Target sequence: MTKAVFRKKEGLYINFEVNGHASYADSGNDIVCAGISTAVIMSINLLDKLIPDLFEVIQDDAVGYICLKNIEYSKMSTYDISIVTKIIDNLIETLESIQANYQNHLKVKIEN

Starting nanobody (VHH) sequence: QVQLQESGGGLVQPGGSLRLSCAASGSISSLVKLGWYRQDPGKGRELVALILGDDYIYYAGSVKGRFTISRDNAKNTVYLEMSSLKPEDTAVYYCNAARLVNRRPMQDFWGQGTQVTVSS

In silico complex, binder last:
Amino acid sequence: MTKAVFRKKEGLYINFEVNGHASYADSGNDIVCAGISTAVIMSINLLDKLIPDLFEVIQDDAVGYICLKNIEYSKMSTYDISIVTKIIDNLIETLESIQANYQNHLKVKIEN
Amino acid sequence: QVQLQESGGGLVQPGGSLRLSCAASGSISSLVKLGWYRQDPGKGRELVALILGDDYIYYAGSVKGRFTISRDNAKNTVYLEMSSLKPEDTAVYYCNAARLVNRRPMQDFWGQGTQVTVSS
Repeated sequence: MTKAVFRKKEGLYINFEVNGHASYADSGNDIVCAGISTAVIMSINLLDKLIPDLFEVIQDDAVGYICLKNIEYSKMSTYDISIVTKIIDNLIETLESIQANYQNHLKVKIEN
Repeated sequence: QVQLQESGGGLVQPGGSLRLSCAASGSISSLVKLGWYRQDPGKGRELVALILGDDYIYYAGSVKGRFTISRDNAKNTVYLEMSSLKPEDTAVYYCNAARLVNRRPMQDFWGQGTQVTVSS
């Protein structure tokens, strides 16, 4: 079971965390975990291109854990903030589409 | 540099309990990974339990339900509560921690290890 939690406050994403997507010891569905991992990694790489060095990533592939946190909005333009929001919204929509087809493998939660 | 020192190991009968402690020389509140590994002679280190980020906790399947990892940021200490111990839990237990370098790469720190022996 992969869990994805996105935390949002006053229209801005604070952090997100995806865990349980390991492809080795505890995973029986490599293709679903690979899809989740790809969507998350692509989104983070795009954020790296837009706002390099303005957030932190904690990643441990052995346990299937990735967390993005400490987004420094005070150093960003209004335009950059709007694009960051779209990137994270797109990740959420992608994961929700996976959840709809694989409910026993992925749970997506948005917390305000 | 963060120095880690384990304590609380020892000899215990099967079904017994032990509490391992890992004291850090500095603040653990800024560390992004805190964990316990164990090693049998002639084998590689095996992950036992981790705390990642703020509150994500992982347990190896072999210890889930029997071991509990926790931390006390005020005391700069990580704990492993071990119960229902089995002979196969016999190992040297190592404390591990990591911090971020330049927002993504991790720098690991390791303790010297403490022996746990579960003997019938």

The target was the ribosomal processing cysteine protease Prp, from the Terrabacteria group. The site lay mainly on its strands, where hydrophobic V57, I58 and Y65, together with V63 in a loop, sat among charged D48, E56, D60 and K69. All three of the binder's CDR loops touched this surface. Residues are numbered sequentially along each chain, not by an antibody scheme. Every structure and outcome here was predicted by computation, and none was measured in an assay.

## Candidate 1: G53→N, R103→G, Q107→E

In the starting binder, G53 in CDR2 grazed target I58 and Y65, and Q107 in CDR3 had no steady partner. R103, also in CDR3, lay against target D53 and E56, formed a salt bridge with E72, and hydrogen-bonded to the backbones of D53 and V57. With G53→N, R103→G and Q107→E, predicted binding was about the same, so the start remained the working design.

Binder N53 hydrogen-bonded to target Y65 and K69, while binder D54 lost its salt bridge to that lysine. G103 kept only the backbone bond to target V57. Gains and losses may have cancelled.

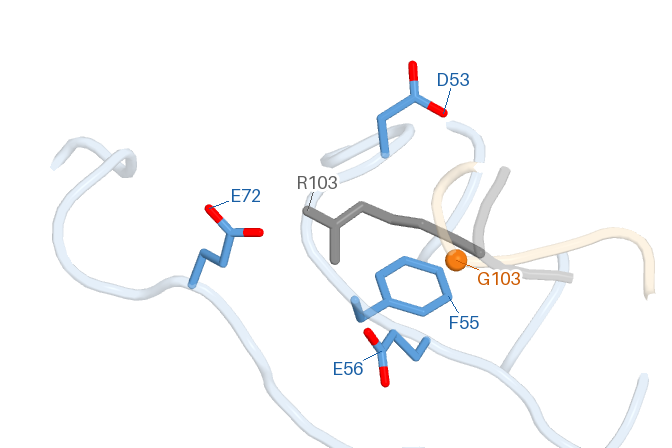
Binder R103→G near target D53, F55, E56 and E72, with the old side chain in gray, the new residue in orange and the target's residues in blue. In every panel, a dashed line is a polar contact in that particular model; the text counts only contacts that most of the models share.

## Candidate 2: R103→G

R103→G alone removed the binder side chain that reached target D53, E56 and E72. This candidate was expected to be a much weaker binder. It could not be placed reliably on the target, suggesting that the starting interface depended on the arginine.

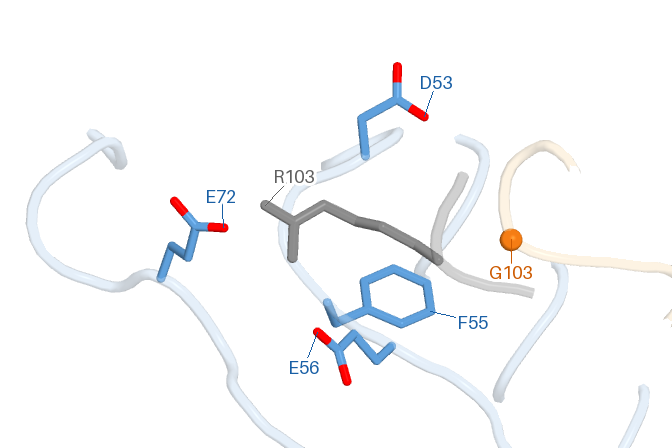
Binder R103→G beside target D53, F55, E56 and E72.

## Candidate 3: L50→V, G53→N

In CDR2, L50→V shortened a side chain resting on target V63, and G53→N added one near target I58 and Y65. The pair was expected to make a stronger binder and became the working design.

N53 settled against target I58 and Y65 and hydrogen-bonded to Y65 and K69, though binder D54 again lost its salt bridge. V50 only brushed target V63, which binder L52 now contacted. The asparagine's amide, able to donate and accept hydrogen bonds, offered a plausible explanation, but neither substitution was tested alone.

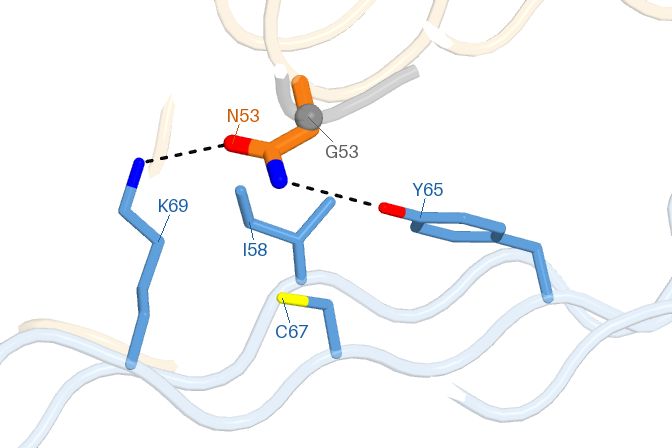
Binder G53→N among target I58, Y65, C67 and K69.

## Candidate 4: Y56→I

Y56→I replaced a CDR2 ring that lay against target N19 and Y65. A much weaker binder was predicted. Isoleucine still met target Y65 but lost N19, probably because a short, branched side chain could not span the surface that the flat ring covered.

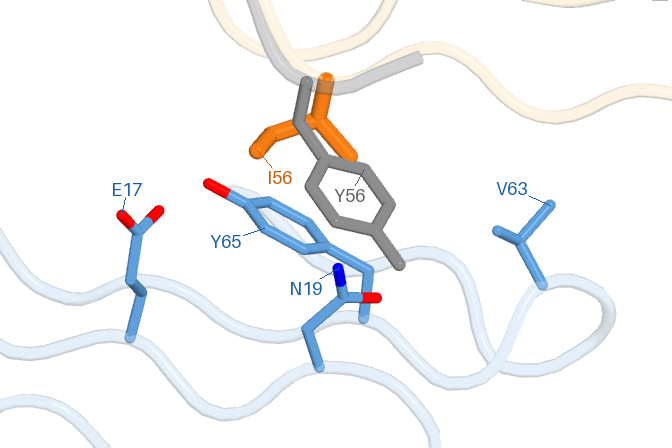
Binder Y56→I with target E17, N19, V63 and Y65.

## Candidate 5: L31→F

L31→F enlarged a CDR1 residue that had no lasting contact with the target. The result was expected to be a stronger binder, and F31 was carried forward.

Phenylalanine made no steady contact either, and binder R103 now sat near the like-charged target K75. The contacts did not explain the gain.

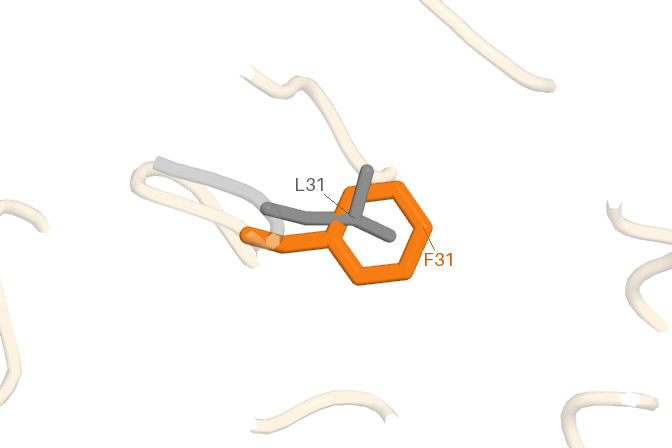
Binder L31→F, with no target residue near enough to be drawn.

## Candidate 6: Y58→F, L100→H

Y58→F took the hydroxyl from a CDR2 ring on target V63, while L100→H replaced a CDR3 leucine lying against target E56. Predicted binding weakened.

F58 kept its contact, but H100 only skimmed target E56, V57 and I58. Binder R103 moved from target D53 and E56 toward I44 and V57. A disturbed CDR3 seemed the likelier cause, although the two substitutions were not separated.

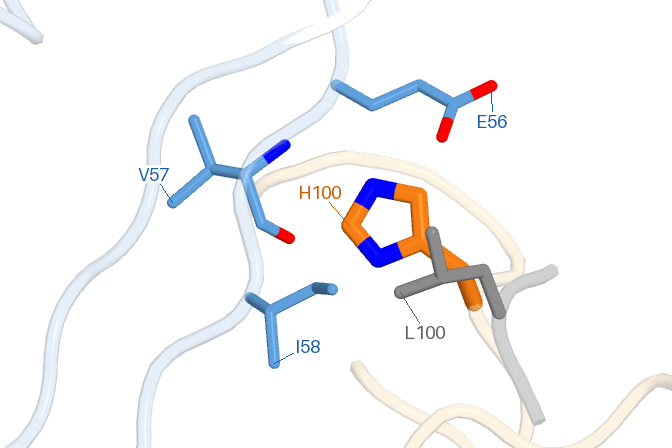
Binder L100→H beside target E56, V57 and I58.

## Candidate 7: V50→L, P105→N

V50→L restored leucine where valine lightly touched target V63, and P105→N changed a CDR3 residue with no stable contact. The candidate was expected to bind about as well as the working design, which was retained.

L50 grazed target D60 and V63, binder L52 lost its contact with target V63, and N105 found no partner. Leucine and valine both appeared acceptable at binder position 50.

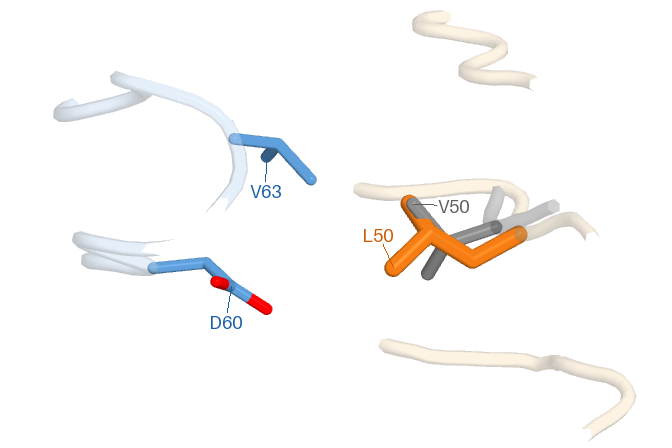
Binder V50→L near target D60 and V63.

## Candidate 8: N53→V, Y56→T, L100→R

N53→V removed the amide bonded to target Y65 and K69, Y56→T the ring on target N19 and Y65, and L100→R the leucine on target E56. Together they were expected to give a far weaker binder. No dependable pose emerged, perhaps because two CDR2 anchors were lost at once.

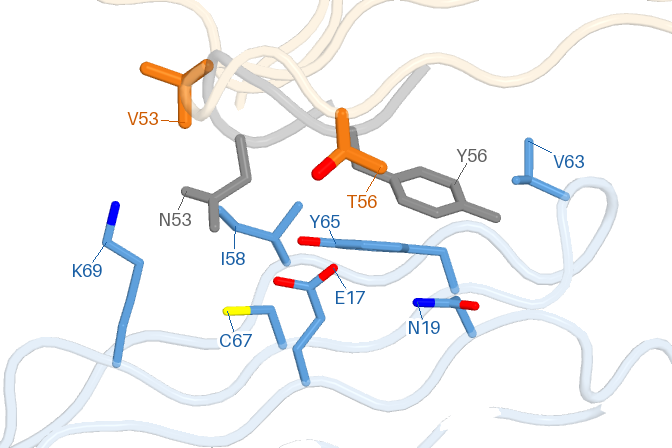
Binder N53→V and Y56→T overlaid on the working design's pose, near target N19, I58, Y65 and K69.

## Candidate 9: N53→L

Binder N53 rested on target I58 and hydrogen-bonded to Y65 and K69. With N53→L alone, the prediction was for a much weaker binder, and its placement was uncertain. Leucine is close to asparagine in size but cannot form side-chain hydrogen bonds, so polarity probably mattered here.

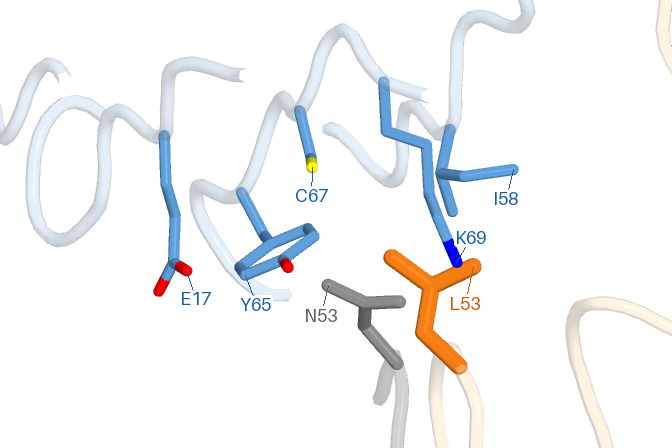
Binder N53→L with target E17, I58, Y65, C67 and K69.

## Candidate 10: R103→L, R104→K, M106→L

In CDR3, R103→L replaced the arginine spanning target D53, F55, E56 and E72. R104→K altered a residue paired with target D48 and resting on V57, and M106→L one that brushed target Q59. Expected binding fell sharply.

L103 retained only packing against target D53 and E56, while K104 and L106 held no steady contacts. Losing both salt bridges and the backbone bond to target V57 likely loosened the loop.

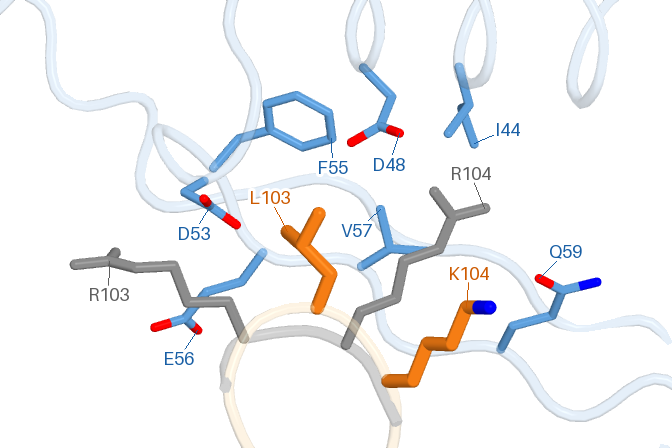
Binder R103→L and R104→K near target D48, D53, E56, V57 and Q59.

## Candidate 11: L100→I

L100→I moved the branch point of the binder side chain lying on target E56. This isomer was expected to be a weaker binder.

I100 still touched target E56, while binder R103 gained a salt bridge to that glutamate and lost its bond to the backbone of target D53. Branching nearer the main chain may have changed how CDR3 sat.

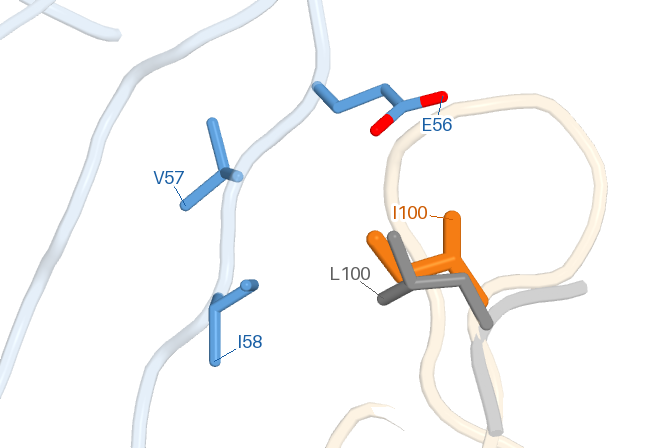
Binder L100→I alongside target E56, V57 and I58.

## Candidate 12: Y56→E, Y58→E, L100→F

Y56→E and Y58→E put acids in place of the CDR2 rings covering target N19, Y65 and V63, and L100→F enlarged the residue on target E56. The combination was expected to be a much weaker binder.

The complex had no reliable arrangement. Carboxylates would plausibly suit this partly hydrophobic patch poorly, especially near target E17, though the phenylalanine may have contributed too.

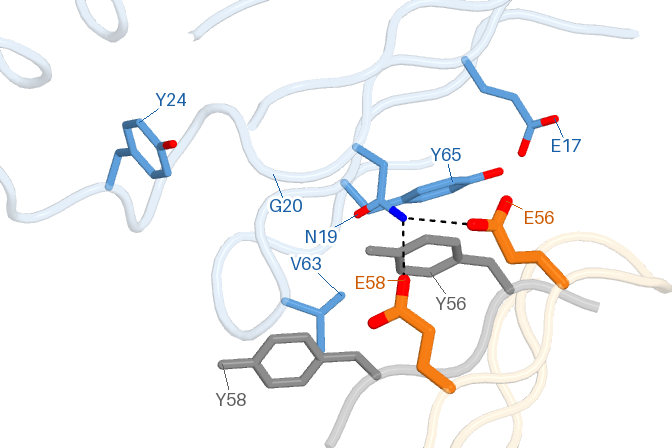
Binder Y56→E and Y58→E facing target E17, N19, V63 and Y65.

## Candidate 13: L100→N

L100→N exchanged the binder's leucine on target E56 for a polar residue of similar size. A weaker binder was expected.

N100 made no persistent contact and the pose shifted, with binder R103 leaving target D53 and E56 for D48 and V57. Leucine's nonpolar bulk seemed to help keep CDR3 aligned along the target strand.

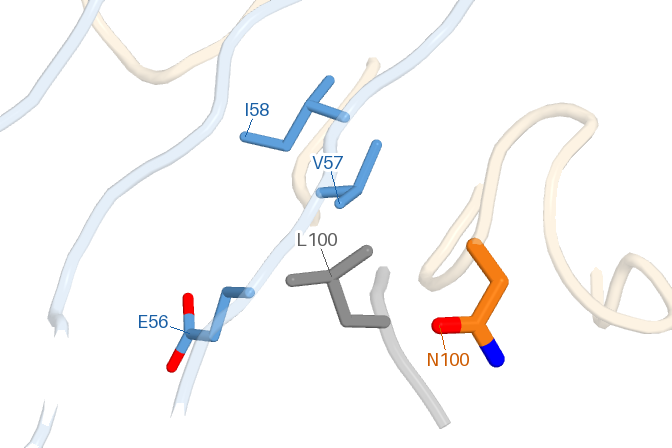
Binder L100→N near target E56, V57 and I58.

## Candidate 14: V32→I

V32→I added one carbon to the CDR1 side chain touching target I58. Modelled binding was weaker than for the working design.

I32 kept that contact, but binder L52 lost its hold on target D60. The space may already have been filled, so that extra bulk displaced nearby packing.

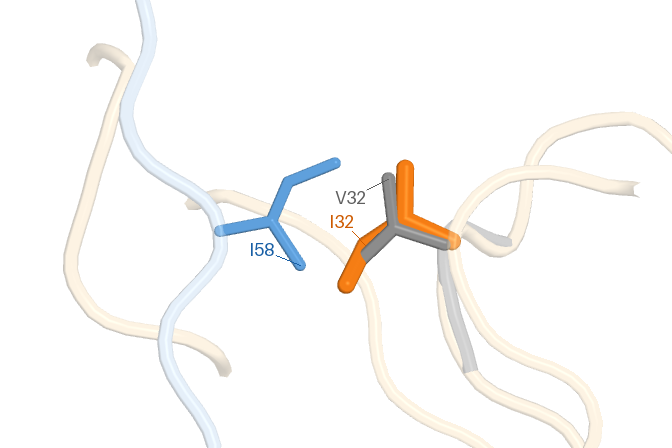
Binder V32→I beside target I58.

## Candidate 15: D54→E, R103→G, P105→E

D54→E in CDR2 and P105→E in CDR3 changed residues without steady target contacts. R103→G removed a side chain that touched target D53, F55, E56 and E72 but also lay near the positive K75. This candidate was expected to be a stronger binder, and all three substitutions entered the working design.

Neither glutamate engaged the target steadily, and G103 preserved the backbone bond to target V57. Relief of repulsion from target K75 may have helped, but no single substitution could be credited. Both candidates that tolerated G103 carried N53 and a new CDR3 glutamate, either of which might explain the contrast with candidate 2.

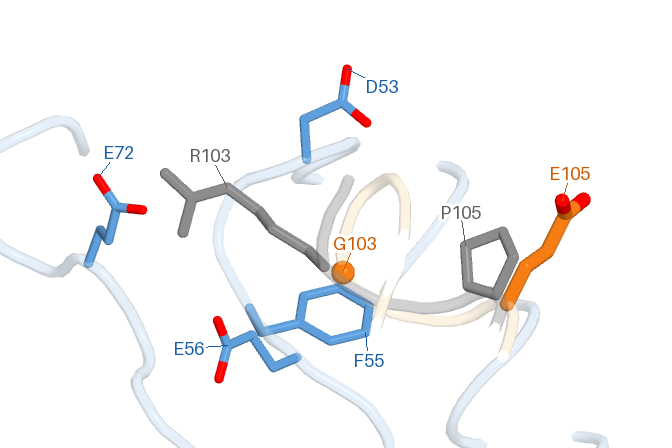
Binder R103→G and P105→E with target D53, F55, E56 and E72.

## Candidate 16: V50→M, R104→K

V50→M lengthened the residue grazing target V63. R104→K replaced an arginine that now hydrogen-bonded to target N45 as well as pairing with D48 and touching V57. The two were predicted to yield a weaker binder.

K104 kept the salt bridge but traded target N45 for the backbone of F55. M50 pressed on target D60 and V63, and binder L52 lost the latter contact. Either crowding in CDR2 or the loss of arginine's broad hydrogen-bonding group could have been responsible.

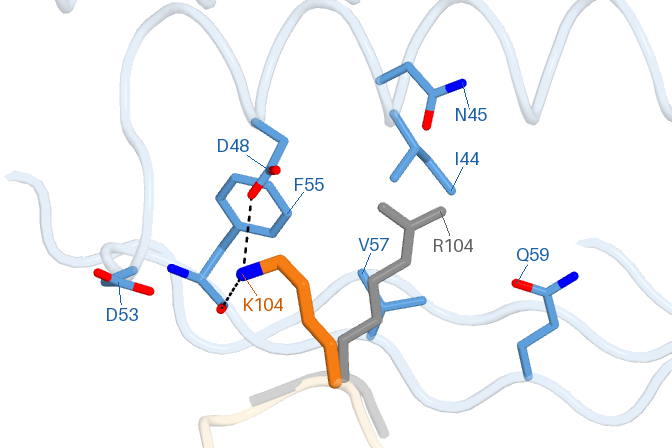
Binder R104→K among target N45, D48, F55 and V57.

## Candidate 17: N53→L, G103→L

N53→L removed the amide bonded to target Y65 and K69, and G103→L added a side chain where only the backbone met target V57. The design was expected to be a far weaker binder.

L53 lay against target I58, Y65 and C67, and L103 against target D53 and E56. In keeping with candidate 9, added packing apparently could not replace the asparagine's hydrogen bonds.

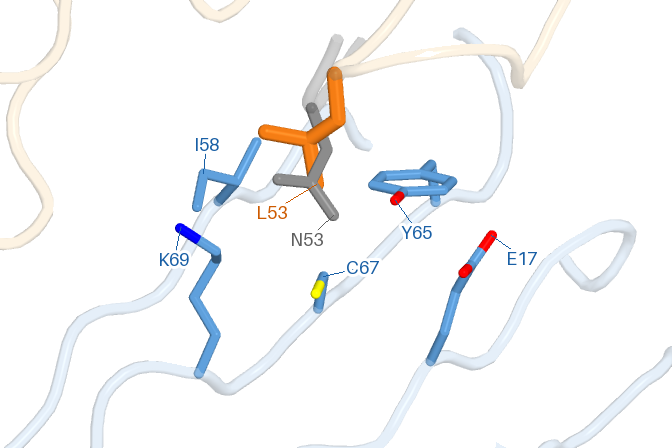
Binder N53→L near target I58, Y65, C67 and K69.

## Candidate 18: L52→V, Y58→F, L100→V

L52→V shortened a CDR2 residue spanning target D60, V63 and Y65, and Y58→F trimmed the ring on target V63. L100→V shortened a leucine that by now covered target E56, V57 and I58. Expected binding declined.

V52 reached only target Y65 and V100 only target E56, while F58 kept its contact. Binder V50 and Y56 gained contacts with target V63, but these seemingly did not make up for the valines' shorter reach.

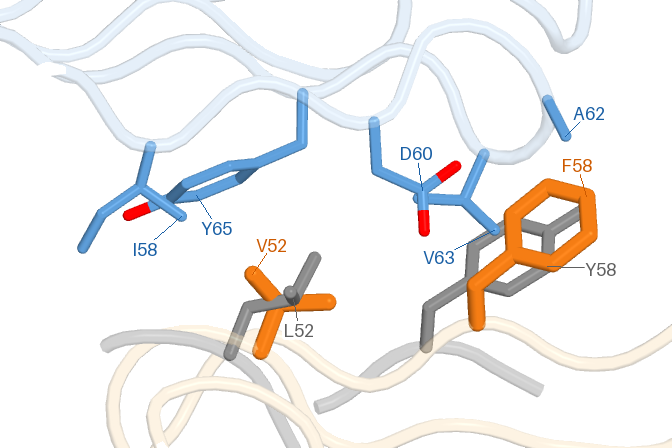
Binder L52→V and Y58→F with target D60, V63 and Y65.

## Candidate 19: N53→K, Y56→L, G103→Q

N53→K and Y56→L replaced the CDR2 residues engaging target N19, I58, Y65 and K69, while G103→Q changed the glycine bonded to target V57. A much weaker binder was predicted, with no trustworthy pose. Lysine may have repelled target K69, and losing the ring at binder position 56 had already been costly alone.

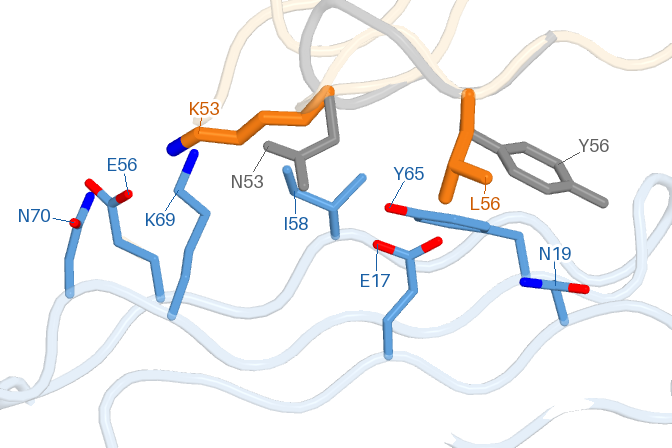
Binder N53→K and Y56→L overlaid on the working design's pose, near target N19, I58, Y65 and K69.

## The resulting design

Candidate 15 was the best overall and was expected to be a much stronger binder than the start, with a confidently modelled interface. It carried L31→F, L50→V, G53→N, D54→E, R103→G and P105→E.

Final sequence: QVQLQESGGGLVQPGGSLRLSCAASGSISSFVKLGWYRQDPGKGRELVAVILNEDYIYYAGSVKGRFTISRDNAKNTVYLEMSSLKPEDTAVYYCNAARLVNGREMQDFWGQGTQVTVSS

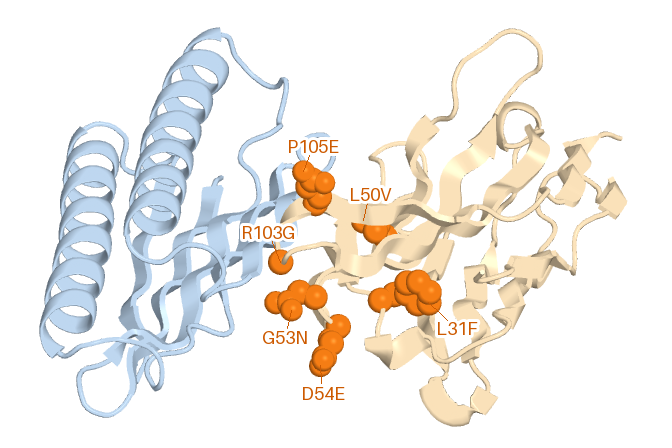
The whole final complex, with the target in pale blue, the binder in pale orange and the side chains that differ from the start as orange spheres.

In CDR2, the predictions favored a compact polar residue amid hydrophobic and aromatic ones. Binder N53 hydrogen-bonded to target Y65 and K69, binder L52 spanned target D60, V63 and Y65, and the rings of binder Y56 and Y58 covered target N19, Y65 and V63. In CDR1, the small V32 suited target I58, and binder K33, never varied, paired with target D60. Binder F31 was favored for no evident reason.

In CDR3, they favored leucine at 100 along target E56 to I58, a backbone bond from position 103 to target V57, and arginine at 104 reaching target N45 and D48, although that arginine was never changed alone. Glycine at binder position 103 was favorable only alongside other substitutions.

The binder changes they argued against were a hydrophobic or positive residue at 53, loss of the ring at 56, acids at both 56 and 58, extra bulk at 32, and replacement of the leucine at 100, alone or together with the one at 52.